User: What is the target, and where does the binder sit on it?

Advisor: It is a bacterial DUF2442 domain-containing protein, possibly a single domain of it. The site spans short helices and loops, mixing hydrophobic patches with charged side chains. The structures and outcomes here are all predictions, and nothing is measured.

User: The target sequence is MFYPIAVKALPSYKLHIEYSDGVIGKLDVSHLVGKGVFAFWNDYHNFEKVYISHNRAIAWSDEIDICPDAAYMEITGKTPHEVFPTLRKELVHA

The starting design, a 63-residue minibinder, is MLRLYKIEIIFRYPDEKESLVYERYITTSSEERVISQKFQIEDYFERNNIEILSATLSYRDIN

How do they meet?

Advisor: The binder's second strand pairs with the target's backbone at R88, while its first helix lies across target residues including H31, F38, C67 and A70. Each trial is compared with the incumbent, the best design so far.

User: Trial 1 swaps L to K at position 20 and E to M at position 23. What happens?

Advisor: In the second strand, L20 rests against target K89 and E23 forms a salt bridge with target R88. The variant ranks far worse. K20 finds no stable partner, M23 only grazes target V92, and the binder's E8 also loses its bridge to R88. Lost packing and lost charge pairing could both contribute.

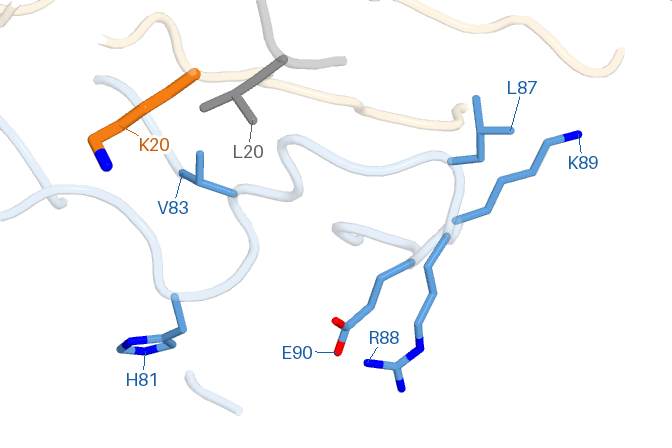
L to K at position 20 near target R88 and K89, with the old side chain gray, the new one orange and target residues blue. The close-ups each come from a single predicted structure, whose polar contacts are dashed; the description keeps to bonds found in a majority of the models.

User: Trial 2 is Y to W at position 44.

Advisor: This helix tyrosine touches target M73 and E74 and hydrogen-bonds to the backbone of K78. The swap scores above the start and becomes the incumbent. Tryptophan gives up that bond but lies against target A70, M73 and P80, so its broader ring probably covers this hydrophobic patch better.

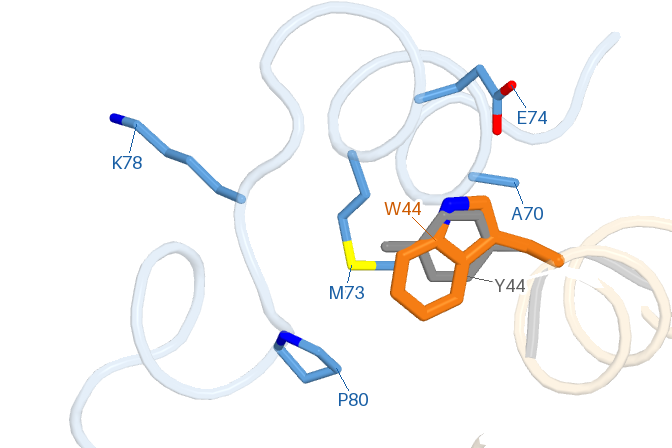
Y to W at position 44, with target A70, M73, E74, K78 and P80.

User: Trial 3 combines S to H at position 30 with S to M at position 36.

Advisor: Loop residue S30 brushes target D62 and E63, and helix residue S36 brushes target V37, F38 and D65. The pair is expected to hurt. H30 presses on D62 and E63, and M36 on F38, but the binder's Q40 loses F38 and its backbone bond to D65. The added bulk may displace a more useful neighbor.

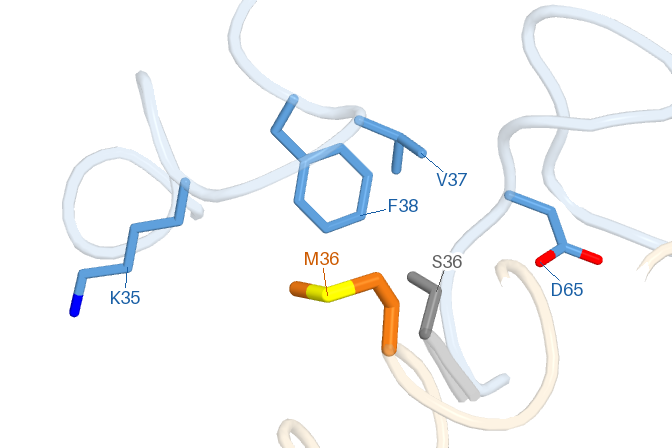
S to M at position 36, with target V37, F38 and D65.

User: What about trial 4, L to I at position 20?

Advisor: In the incumbent, this leucine touches target H81 and K89. The ranking hardly moves, so leucine stays. Isoleucine meets target H81 and L87, apparently trading one hydrophobic fit for a comparable one.

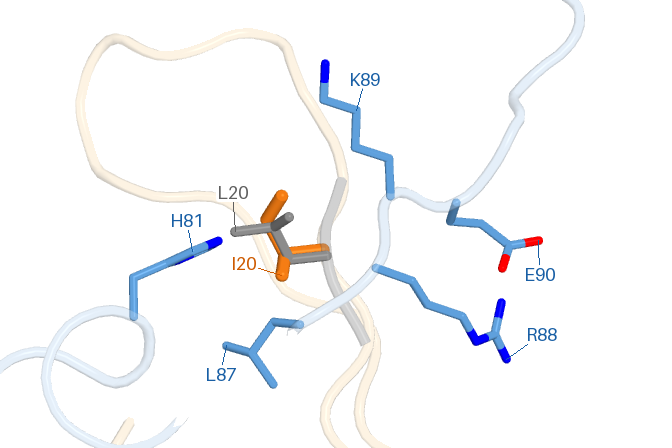
L to I at position 20, with target H81, L87 and K89.

User: Trial 5 swaps L to Q at position 53.

Advisor: L53, in the third strand, leans on target H93. The variant scores about level and is not kept. Glutamine makes no lasting contact, suggesting that touching the target's tail here matters little.

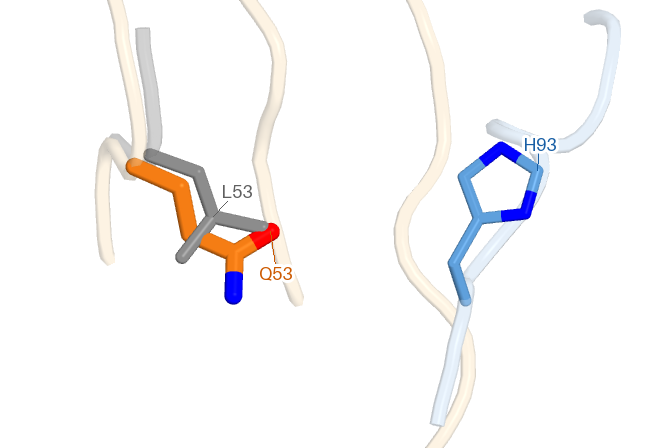
L to Q at position 53, with target H93.

User: And trial 6, S to A at position 19?

Advisor: This loop serine lies against target E90, and their backbones share a hydrogen bond. The swap is expected to make little difference, so serine remains. Alanine preserves the backbone bond, which needs no hydroxyl.

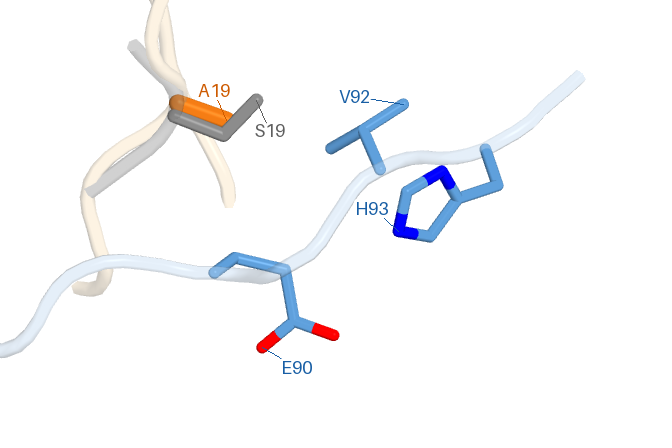
S to A at position 19, with target E90, V92 and H93.

User: Trial 7 pairs L to W at position 20 with I to L at position 41.

Advisor: L20 touches target H81 and K89, while I41, in the helix, sits on target C67 and A70. This design ranks better and is the new incumbent. W20 spreads across target H81, L87, R88 and K89, and L41 keeps the same partners. The wider coverage is a plausible reason, but neither swap is tested alone.

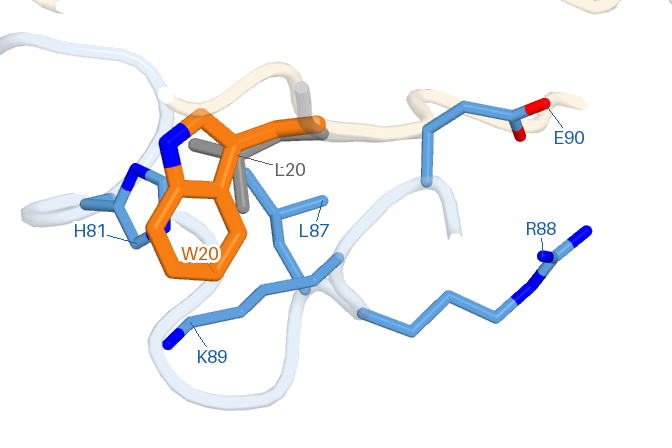
L to W at position 20, with target H81, L87, R88 and K89.

User: Trial 8 makes F to V at position 11 and V to I at position 21.

Advisor: F11, in the first strand, contacts target P80 and L87. V21 pairs with the backbone of target R88 and touches R88 and E90. The result scores far below the incumbent. I21 retains those contacts, whereas V11 has no consistent partner. Valine's shorter reach is the likelier cause, though the swaps are not separated.

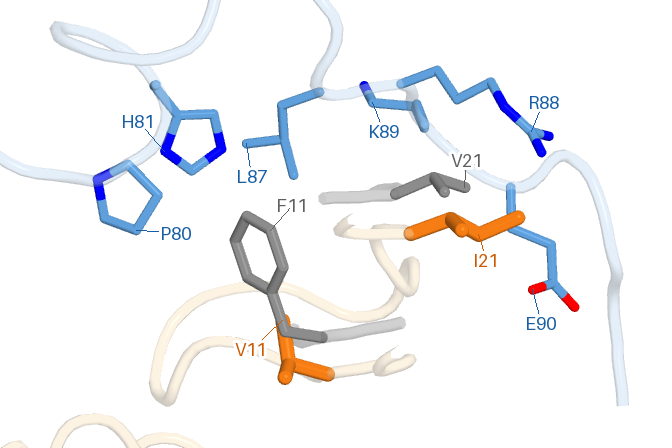
V to I at position 21 and F to V at position 11, with target P80, L87, R88 and E90.

User: How does trial 9 fare, with Y to V at position 13 and Y to I at position 22?

Advisor: Loop residue Y13 covers target T79, P80 and H81, hydrogen-bonding to H81. Strand residue Y22 lies against target D69 and F84 and hydrogen-bonds to D69. Together the swaps are expected to hurt badly. V13 scarcely reaches H81, and I22 touches target F84 and L87 but lets go of D69. Each tyrosine supplies a ring and polar bonding, so either loss could matter.

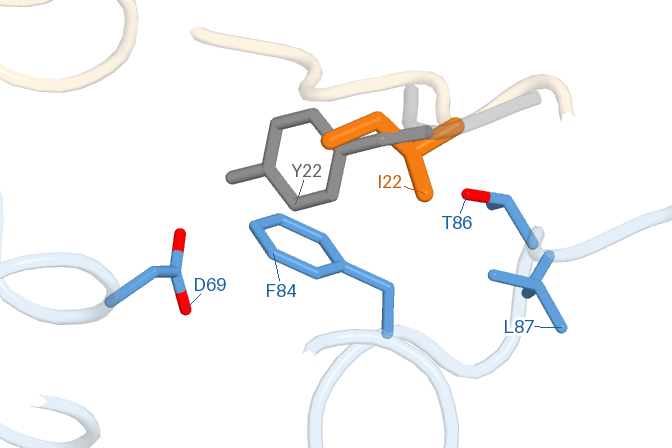
Y to I at position 22, with target D69, F84, T86 and L87.

User: Trial 10 has W to F at position 20 and S to T at position 58.

Advisor: W20 spans target H81 and L87 through K89, while S58, in the third strand, has no regular target partner. The design ranks about the same and is not adopted. F20 holds H81 and K89, and T58 remains uninvolved. A smaller aromatic ring seems sufficient.

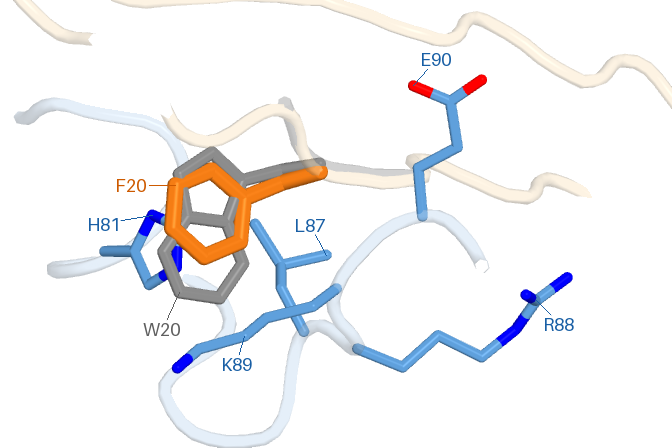
W to F at position 20, with target H81, L87, R88 and K89.

User: Trial 11 is E to A at position 32.

Advisor: This helix glutamate touches target V37 and sits near the similarly charged E63. The variant scores roughly even, leaving the incumbent in place. Alanine skims both, so relief from repulsion may offset lost packing, or neither matters much.

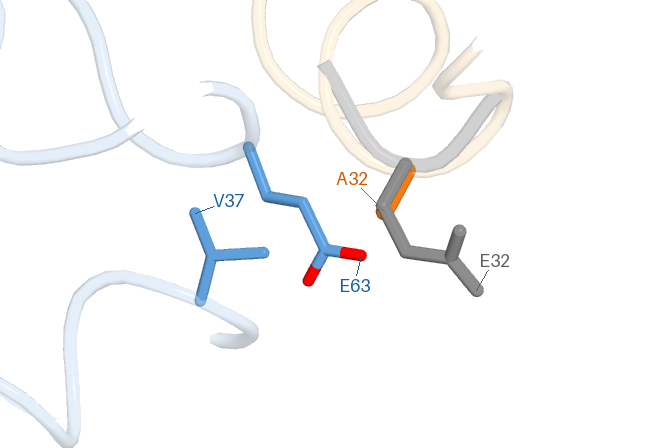
E to A at position 32, with target V37 and E63.

User: Trial 12 swaps R to D at position 24 and Q to L at position 40.

Advisor: Strand residue R24 rests on target P68. Helix residue Q40 nestles against target F38, I66 and C67 and hydrogen-bonds to the backbone of D65 and C67. The pair ranks much worse. D24 loses contact, and L40 meets target L32, F38 and I66 but cannot make those bonds. Leaving backbone groups unpaired may be costly, as may adding an acid near target D69.

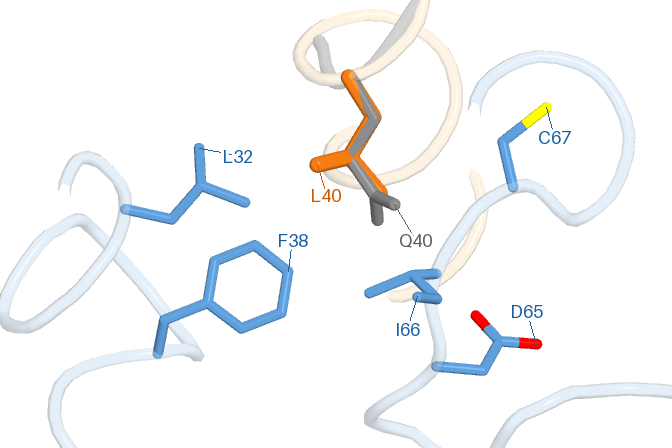
Q to L at position 40, with target L32, F38, D65, I66 and C67.

User: Trial 13 combines Y to L at position 13 and I to T at position 50.

Advisor: Y13 lies along target T79 through H81, and loop residue I50 just grazes target P80. This scores below the incumbent. L13 keeps only its packing against H81, and T50 drifts out of contact. The tyrosine's lost coverage and hydrogen bonds are the more probable explanation.

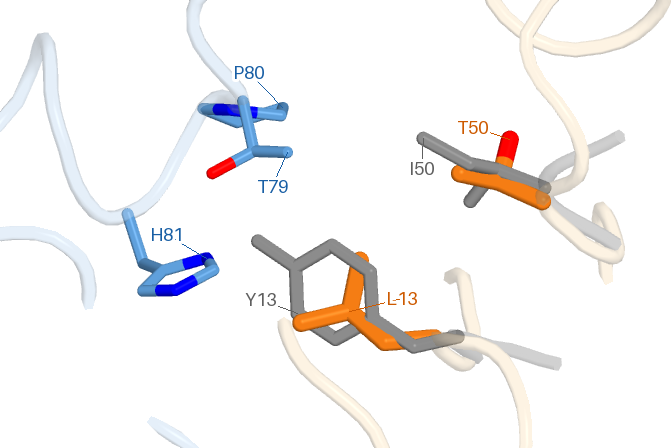
Y to L at position 13 and I to T at position 50, with target T79, P80 and H81.

User: What of trial 14, W to E at position 20 with Q to R at position 37?

Advisor: W20 covers target H81 and L87 through K89. Q37, in the helix, hydrogen-bonds to target D65 and touches C67. The combination is expected to hurt. R37 keeps C67 and forms a salt bridge with D65, but E20 only skims the tryptophan's partners. Despite the basic residues nearby, packing may matter more than charge at position 20.

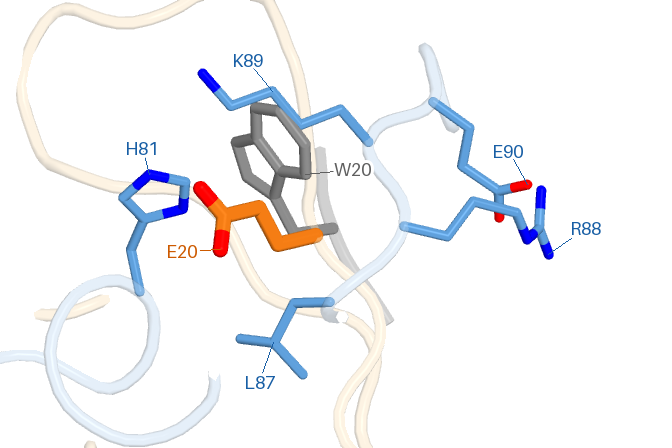
W to E at position 20, with target H81, L87, R88 and K89.

User: Trial 15 is Y to N at position 13.

Advisor: The tyrosine both covers target T79 through H81 and hydrogen-bonds to H81. Asparagine ranks worse. It still bonds to H81 but loses the packing. Since valine and leucine also cover less here, the large ring appears important.

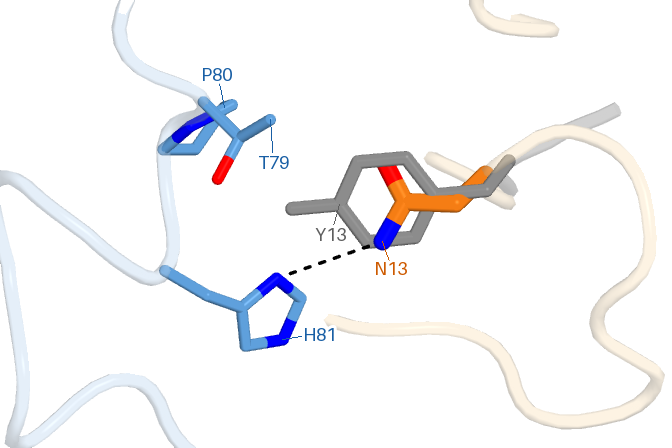
Y to N at position 13, with target T79, P80 and H81.

User: And trial 16, W to R at position 20?

Advisor: The tryptophan lies across target H81, L87, R88 and K89. Arginine scores below it. It keeps only H81, and the binder's E8, I10 and F11 lose contacts too. Repulsion from target R88 and K89 may contribute, but given the lysine and glutamate variants, this spot more broadly seems to prefer hydrophobic side chains.

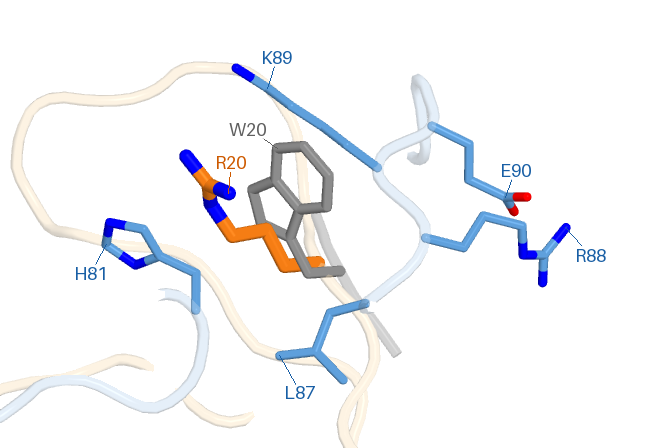
W to R at position 20, with target H81, L87, R88 and K89.

User: Trial 17 pairs S to I at position 36 with L to T at position 41.

Advisor: S36 lightly touches target V37, F38 and D65, while L41 sits on target C67 and A70. The design ranks far worse. I36 settles against V37 and F38, but T41 hardly reaches the leucine's partners. Crowding at 36, weaker packing at 41 or the poorer helix propensity of beta-branched residues could be responsible.

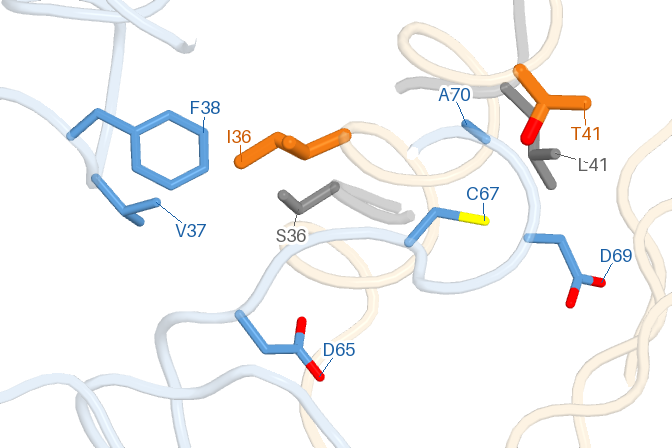
S to I at position 36 and L to T at position 41, with target V37, F38, C67 and A70.

User: Trial 18 makes K to E at position 17 and S to A at position 19.

Advisor: In this loop, K17 has no fixed target partner and S19 bonds backbone to backbone with target E90. The variant scores about the same and is not carried forward. E17 stays free, while A19 keeps the bond and touches E90. Neither side chain seems important.

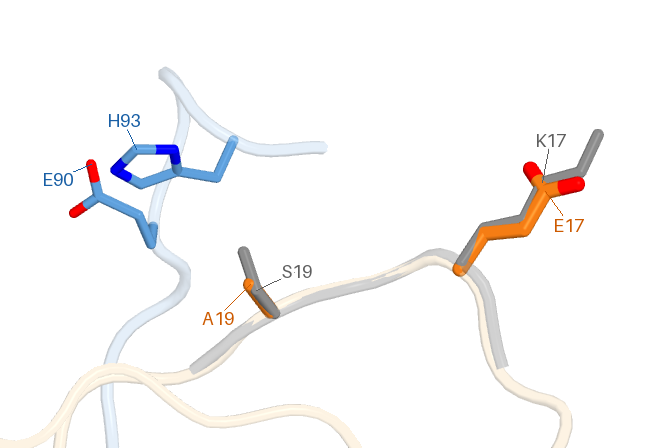
S to A at position 19 and K to E at position 17, with target E90 and H93.

User: Trial 19 is D to P at position 43.

Advisor: This helix aspartate hydrogen-bonds to target H31. The swap is expected to hurt greatly. Proline loses that bond, and the binder's F39 and Q40 slip off target L32 and F38, respectively. Lacking a backbone NH, proline probably distorts the helix.

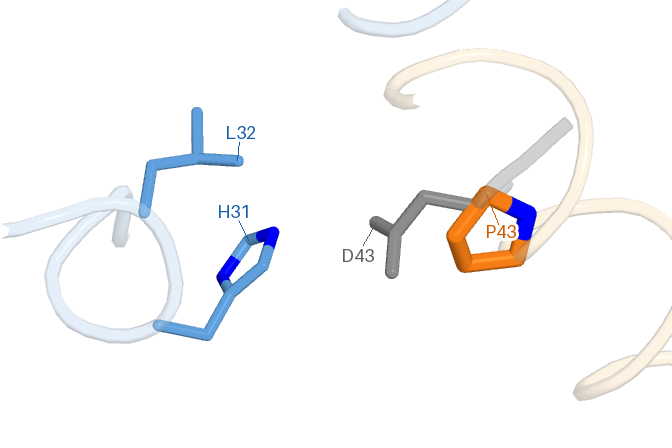
D to P at position 43, with target H31 and L32.

User: Which design is best overall?

Advisor: The one from trial 7, carrying Y to W at position 44, L to W at position 20 and I to L at position 41. It ranks far better than the start, with a confidently predicted interface.

Its sequence is MLRLYKIEIIFRYPDEKESWVYERYITTSSEERVISQKFQLEDWFERNNIEILSATLSYRDIN

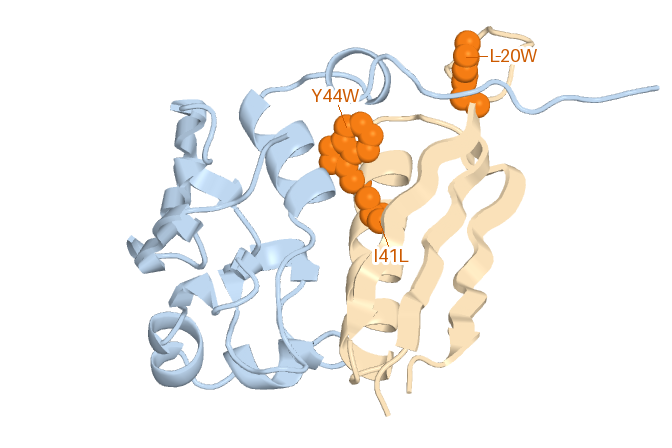
The final complex, with the target pale blue, the binder pale orange and the side chains that differ from the start as orange spheres.

User: What does this target want from a binder?

Advisor: The predictions favor large rings around target P80 and H81: tryptophan at binder position 44, tyrosine at 13 and, less certainly, phenylalanine at 11. Position 20 suits a hydrophobic side chain, with tryptophan and phenylalanine about level, and 41 suits leucine or isoleucine against target C67 and A70.

They also favor keeping the polar anchors, though these are mostly tested in pairs or not at all. Binder Q40 bonds to the target backbone, Y22 to target D69 and D43 to target H31. Binder E8 and E23 pair with target R88, R33 with target D65 and R47 with target E74, while positions 19 and 21 provide backbone pairing.

Binder positions 17, 19, 32, 53 and 58 tolerate the swaps tried. The predictions argue against charge at 20, smaller residues at 13, proline at 43 and, on paired evidence only, extra bulk at 36.